Side-chain requirements for a minibinder against a four helix bundle protein

A helical surface that mixes exposed hydrocarbon with charged groups poses two chemical problems at once. A partner must cover the nonpolar side chains, and it must offer the neighboring charges some compensation for the water they lose. The site considered here, on a four helix bundle protein from the Bacteroidota/Chlorobiota group, is such a surface, and its partner is a three-helix minibinder of 68 residues. All structures and binding effects described here come from computational prediction and have not been measured.

Target sequence: MAISKSSNLEQRLIEFCVLLAELIPELPQTRIGNYIADHLVRSGFSPSFNYAEAQDAESRHDFIHKLKVVLKELRESLVALKITYRLHLVKSEVKVVAAIKETNELVSIFVASVRTARSHSGPKSDS

Starting binder sequence: MSERLEKVLEKIMEKLKKPKNIEPYKIIRDRIKRVLDNGMANSSTEEYAFSKLVEMLEEIIKEREKEE

The predicted pose of the binder on its target:
């Protein structure tokens, strides 16, 4: 039930890591390129880690906290990718546009996930 | 760390293995090392995950250099 939905989102975050791993090596060895590369590798990979941990959260508060961390990091990645695109820091501009698009979609999904997690008073208990 | 995190790390690495050129792996490994060295990891989870990825990337790099 929840497994197929969470597995799909987990897979998208993994693919996001892969896409960033193809883009980051193209960043120039300049102050701005190096700054973007260091921050983007952290902010772009960390959502996969934190979402994996969220799925094993022991409380609703812990789950929501971890989702909010994921959301924050996706937003940081979005900013870094937009700068990358606007300054033409990589030659694979189609990949940057695709990464921006995917990041926006992921942000929307995690906004909704946080909202859903907060609106539940608790699952119906028949067990 | 959790078993789920370990599987996620393995899946990331599995998908990264496709290129035969090892230079992108060296660049990613070095960027992750800088995250760790500069204290940019925000939790023990991130520190563990990035450390594990560095280990896995170093194994791939070593393996590919032998095969040349």
């Amino acid at each position: 039930m929840a497994i197929s939905k969470s597995s799909n989102l987990e897979q998208r975050l993994i693919e996001f890591c892969v896409l960033l791993a193809e883009l980051i090596p193209e960043l120039p060895q300049t102050r701005i390129g190096n700054y973007i590369a260091d921050h983007l590798v952290r902010s772009g990979f960390s959502p996969s880690f934190n979402y994996a941990e969220a799925q094993d959260a022991e409380s609703r508060h812990d789950f929501i906290h971890k989702l909010k961390v994921v959301l924050k990091e996706l937003r940081e990645s979005l900013v870094a990718l937009k700068i990358t695109y606007r300054l033409h820091l990589v030659k694979s501009e189609v990949k940057v546009v695709a990464a921006i698009k995917e990041t926006n979609e992921l942000v929307s999904i995690f906004v909704a996930s946080v909202r859903t997690a907060r609106s539940h008073s608790g699952p119906k208990s028949d067990s | 760390m959790s078993e789920r995190l370990e599987k996620v790390l393995e899946k990331i690495m599995e998908k990264l293995k496709k290129p035969k050129n090892i230079e992108p792996y060296k660049i990613i490994r070095d960027r992750i090392k800088r995250v760790l060295d500069n204290g940019m990891a925000n939790s023990s989870t991130e520190e563990y995950a990035f450390s594990k990825l560095v280990e896995m990337l170093e194994e791939i790099i070593k393996e590919r250099e032998k095969e040349e």

Each candidate is made from, and compared with, the parent, meaning the best design up to that point. Mutations always belong to the binder.

1. P19V+N42E alters a helix 1 proline with no persistent target contact and a loop asparagine that only grazes target R42. The pair is computed to be favorable and becomes the parent. V19 still lacks a steady contact, whereas E42 lies against target R42 and forms salt bridges with R42 and K72. These pairings plausibly outweigh repulsion from nearby target E73, although removing a helical proline may also help.

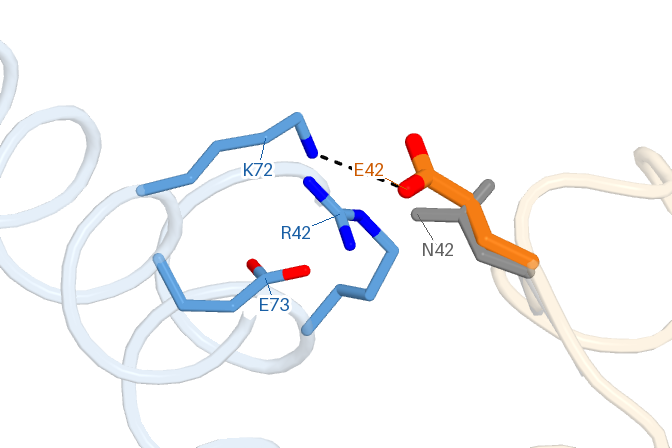
N42E beside target R42, K72 and E73, with the old side chain gray, the new one orange and target residues blue. Throughout, dashed lines are the polar contacts of just the one model drawn; the text goes by what most predictions agree on, which may be fewer bonds.

2. I28M+E42P replaces an isoleucine resting on target A21, I24 and P25, along with the glutamate that bridges target R42 and K72. This candidate is computed to be unfavorable. M28 additionally reaches target F45, but P42 forms no salt bridges, and binder E46 loses its own with target R42. Weaker charge pairing is a likely cost.

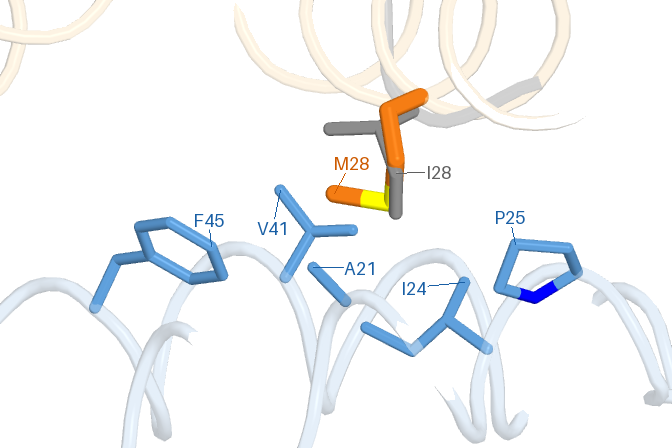
I28M among target A21, I24, P25 and F45.

3. I28M+E46M changes the same isoleucine and a glutamate that pairs with target R42 and hydrogen-bonds to target S46. The computed effect is unfavorable. M28 again reaches target F45, while M46 trades the polar bonds for packing against target F49 and N50. That trade may be poor, but I28M, shared with candidate 2, could also be responsible.

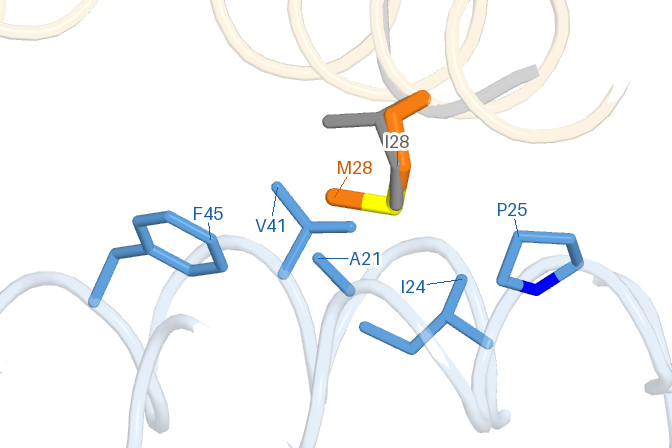
I28M with target A21, I24, P25, V41 and F45.

4. R31G+A41M removes an arginine that pairs with target D38, hydrogen-bonds to N34 and lies along A37 and V41, and enlarges an alanine that skims target R42. Together they are computed to be unfavorable. Neither new residue makes much contact, and binder E46 loses its salt bridge. Other binder side chains meet target V41, apparently without compensating, and glycine may also loosen helix 2.

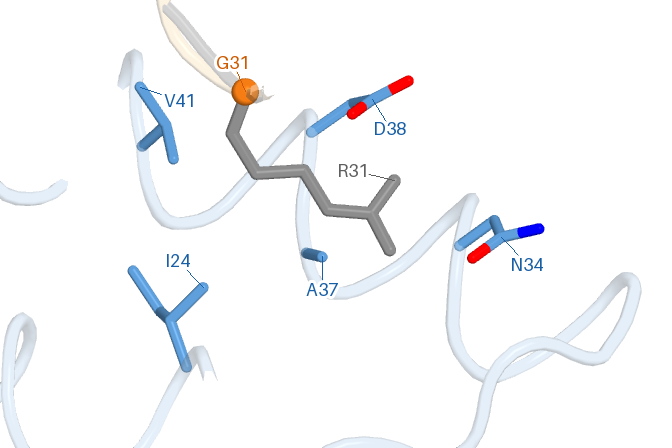
R31G opposite target N34, A37, D38 and V41.

5. In L5T+E46Y, the outgoing leucine contacts target F49 and A52, and the glutamate bonds to target R42 and S46. The result is computed to be strongly unfavorable. T5 keeps target F49 and hydrogen-bonds to E53 but leaves A52, while Y46 meets target F49 and hydrogen-bonds to N50. The new bonds seem a poor exchange for a salt bridge and the leucine's nonpolar bulk.

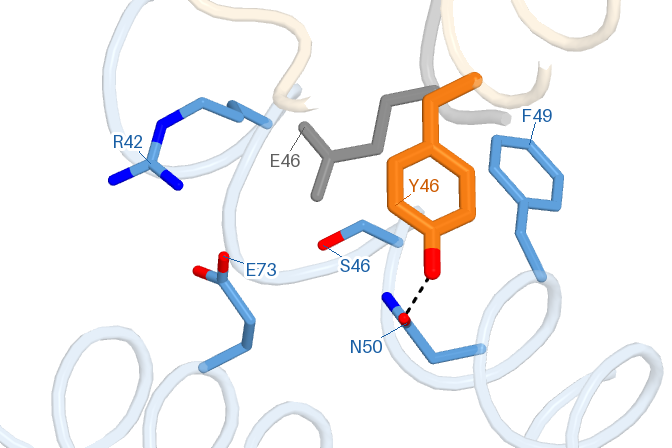
E46Y near target R42, S46, F49 and N50.

6. R31M+F50L exchanges the arginine paired with target D38 and a phenylalanine set against target R42, F45 and F49. It is computed to be unfavorable. M31 makes only nonpolar contact, with target I24 and A37, and L50 retains only target F49. Either the missing polar bonds or the reduced aromatic packing could explain this.

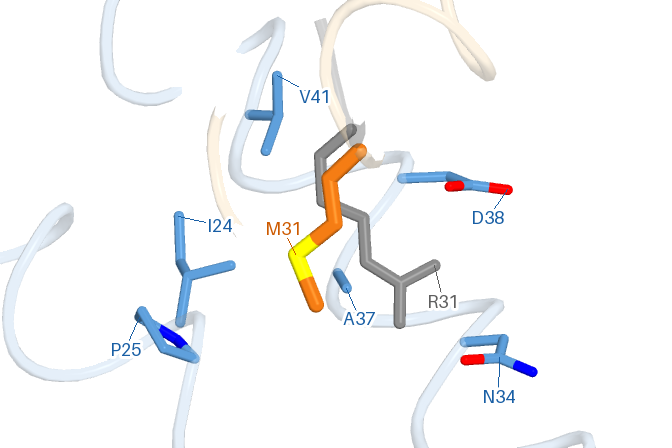
R31M beside target I24, N34, A37 and D38.

7. V35Q+M40S puts polar groups in place of a valine touching target R42 and a methionine lying over target D38 and H39. The combination is computed to be unfavorable. Q35 hydrogen-bonds to the backbone of target D38 and contacts V41, but S40 scarcely reaches the target, and binder E46 loses its salt bridge. Nonpolar packing here may help hold target R42 in position for pairing.

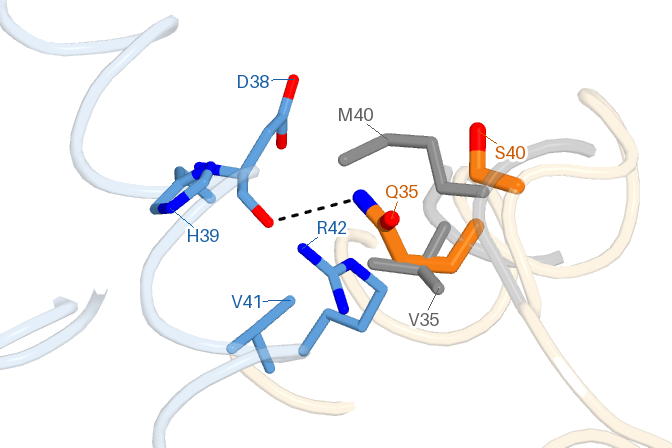
V35Q+M40S with target D38, H39, V41 and R42.

8. M40K+L53W changes that same methionine and a leucine seated on target F45 and F49. A strongly unfavorable effect is computed. K40 gives up target D38 and H39 and merely brushes R42, while W53 keeps the leucine's partners. The salt bridge from binder E46 disappears again. The bulky indole may shift helix 3, and lysine may be poorly suited to the vicinity of an arginine.

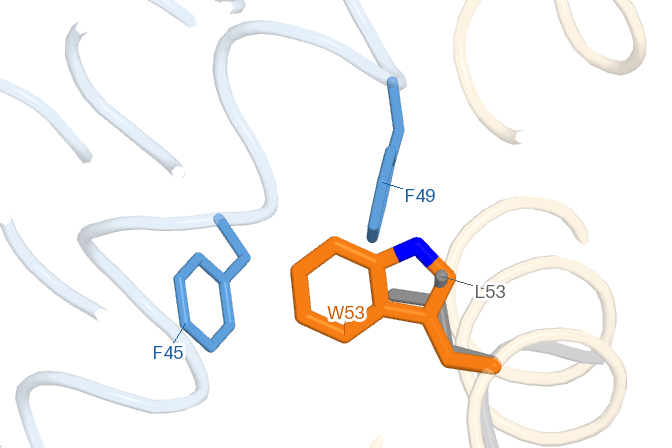
L53W against target F45 and F49.

9. R31H+R34D replaces two arginines that each form a salt bridge with target D38. The change is computed to be roughly neutral, and the parent stays. H31 hydrogen-bonds to target D38 and touches N34 and A37, while D34 brings a like charge close to target D38. A hydrogen bond from position 31 may suffice here, although the contacts do not explain why the repulsion is tolerated.

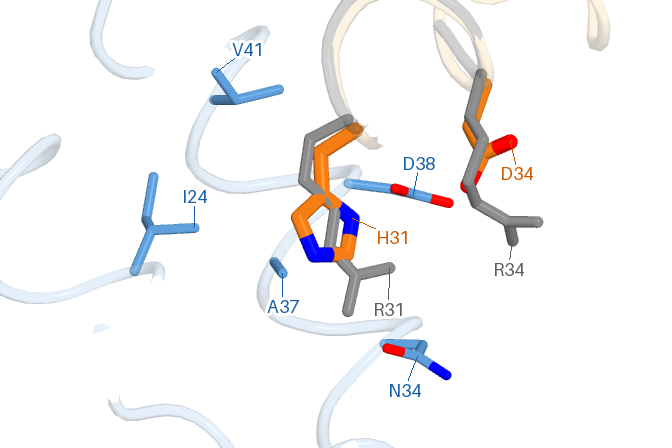
R31H+R34D facing target N34, A37 and D38.

10. I27V+S43G shortens an isoleucine touching target P25 and a loop serine with no lasting target contact. Little difference is computed, so neither mutation is retained. V27 still meets target P25 and G43 remains without a steady partner, suggesting that the deleted atoms contribute little.

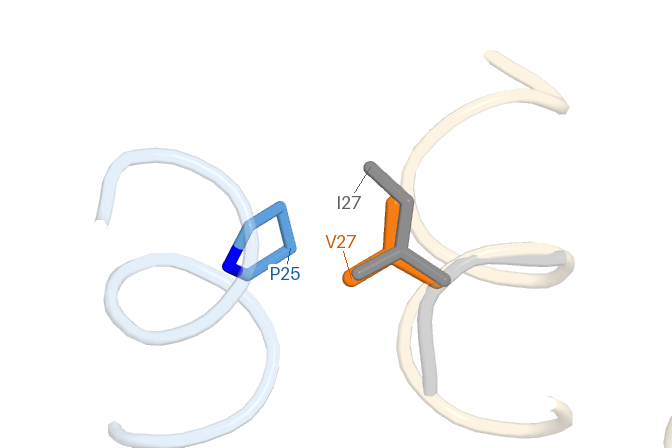
I27V next to target P25.

11. P24M+I27V combines the same shortening with replacement of a helix 2 proline that only brushes target P25. This pair is computed to be favorable and is carried forward as the new parent. M24 settles against target A21 and P25, and V27 keeps its contact. Because I27V appears in the neutral candidate 10, methionine is the likelier contributor, perhaps through added nonpolar coverage or a more regular helix, but it is not tested alone.

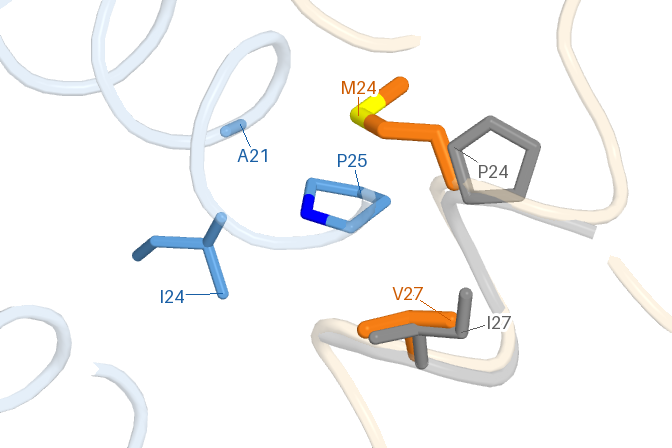
P24M+I27V over target A21, I24 and P25.

12. A49K+F50W enlarges an alanine facing target F49 and the phenylalanine against target R42, F45 and F49. The candidate is computed to be strongly unfavorable. K49 leaves target F49 for a salt bridge with E53, and W50 keeps the phenylalanine's partners. Binder S2, L5 and E42 all lose some contact, which suggests that extra bulk on helix 3 disturbs the wider fit.

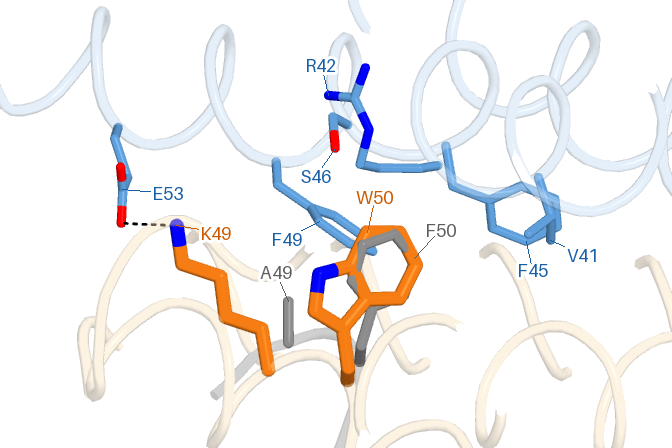
A49K+F50W with target R42, F45, F49 and E53.

13. L5F+K11L alters the leucine on target F49 and A52 and a lysine that, in this parent, pairs with target E10 and touches I14. The computed outcome is essentially unchanged, and the parent is kept. F5 contacts target F49 and E53, while L11 retains only target I14. The lysine's salt bridge may be dispensable, or its loss may be offset by the new ring.

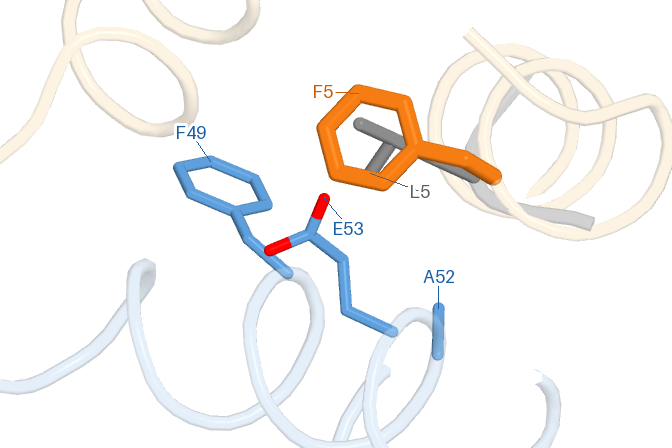
L5F beside target F49, A52 and E53.

14. R31Y+F50I substitutes the arginine bonded to target N34 and D38 and the phenylalanine contacting target R42, F45 and F49. These mutations are computed to be unfavorable. Y31 packs broadly and keeps the hydrogen bond to target N34 but makes no polar bond to D38, and I50 hardly reaches target F49. As in candidate 6, either loss could be responsible.

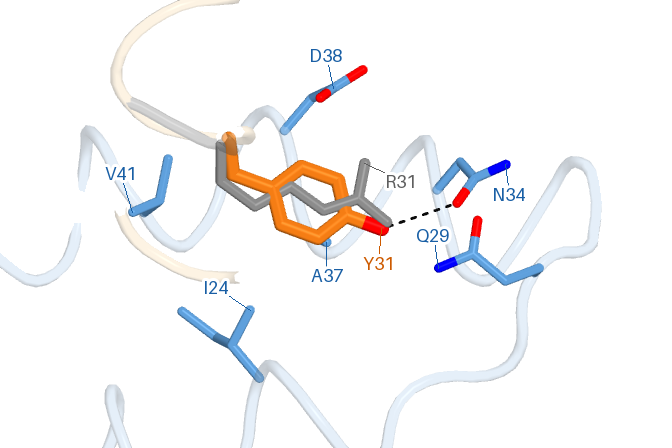
R31Y among target I24, N34, A37, D38 and V41.

15. V8F+F50W enlarges that phenylalanine and a valine nestled among target E10, I14, S48 and A52. The effect is computed to be unfavorable by a wide margin. Both new rings keep the former partners, with F8 adding target Y51 and W50 adding target V41. These gains do not explain the result. Crowding is a reasonable inference, particularly as candidate 12 also carries F50W.

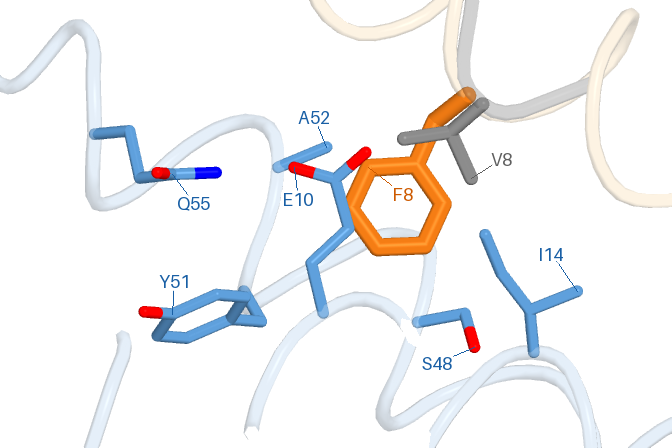
V8F amid target E10, I14, S48, Y51 and A52.

16. I12Y+K15W replaces an isoleucine on target I14 and C17 and a lysine that pairs with target E15 and touches V18. The pair is computed to be unfavorable. Y12 extends to target F45 and F49 and hydrogen-bonds to S48, while W15 contacts target V18 and A21 without the salt bridge. Binder V8 and L9 lose contacts, so tyrosine may be displacing its neighbors, and the lost charge pair may add to the cost.

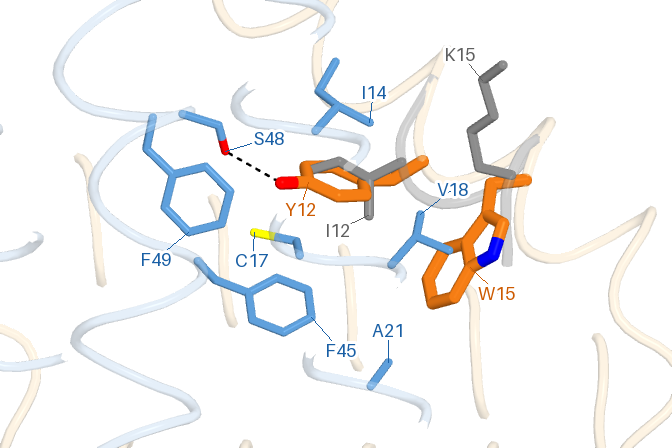
I12Y+K15W along target I14, C17, V18, A21, F45, S48 and F49.

17. V8R+K11Y changes the valine among target E10, I14, S48 and A52 and the lysine paired with target E10. It is computed to be about neutral and is not adopted. R8 preserves the valine's contacts, takes over the salt bridge to target E10 and hydrogen-bonds to Q55, while Y11 rests on target I14. The charge pair seems simply to have moved, with a flexible arginine fitting the available space.

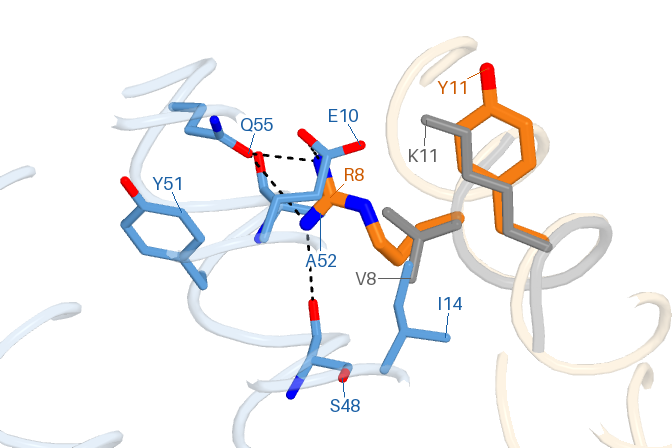
V8R+K11Y near target E10, I14, S48, A52 and Q55.

18. R31E+A49H reverses the charge paired with target D38 and enlarges the alanine facing target F49. The outcome is computed to be strongly unfavorable. E31 still touches target A37 and V41 but places its carboxylate near D38. H49 stays on target F49, while binder S2, T45 and E46 lose contacts. Repulsion and crowding along helix 3 may both contribute.

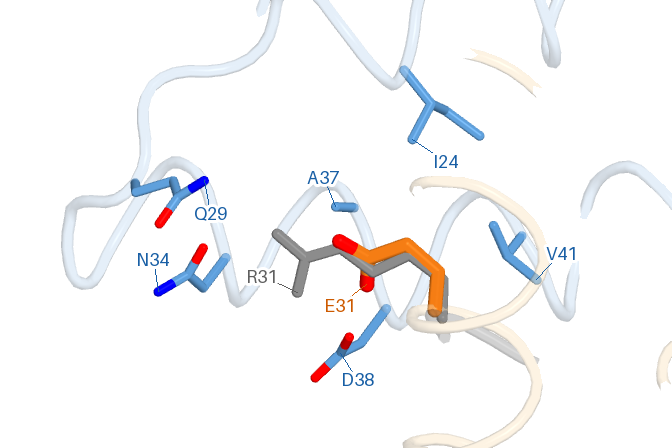
R31E opposite target N34, A37, D38 and V41.

The best design overall is candidate 11, which carries P19V+P24M+I27V+N42E. It is computed to be favorable relative to the start, and its interface is predicted with confidence.

Final binder sequence: MSERLEKVLEKIMEKLKKVKNIEMYKVIRDRIKRVLDNGMAESSTEEYAFSKLVEMLEEIIKEREKEE

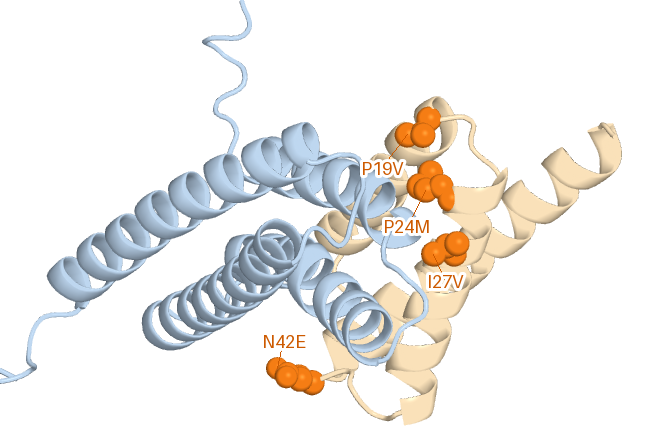
The whole final complex, with the target pale blue, the binder pale orange and side chains that differ from the start shown as orange spheres.

Against this target, the predictions favor closely fitted nonpolar side chains bordered by complementary charges. Binder L5, L9, A49, F50 and L53 cover the patch formed by target F45 and F49, while binder V8, I12 and L16 follow the strip around target I14 and V18. Binder M24, V27 and I28 cover the region of target A21 and P25, and binder M40 lies over target D38 and H39. Phenylalanine appears best sized for binder position 50, and a small residue for position 49. At the polar border, the predictions favor acids at binder positions 42 and 46, facing target R42, and a side chain at position 31 that can bond to target D38, such as arginine or possibly histidine.

The predictions disfavor designs that lose the charge pairs with target R42, put an acid at binder position 31, shrink position 50, or introduce larger rings at positions 8, 12, 50 and 53. Binder positions 11, 27 and 34 appear more permissive. Because every candidate carries two mutations, these preferences remain inferences, but additional contact alone is clearly no guarantee of better predicted binding.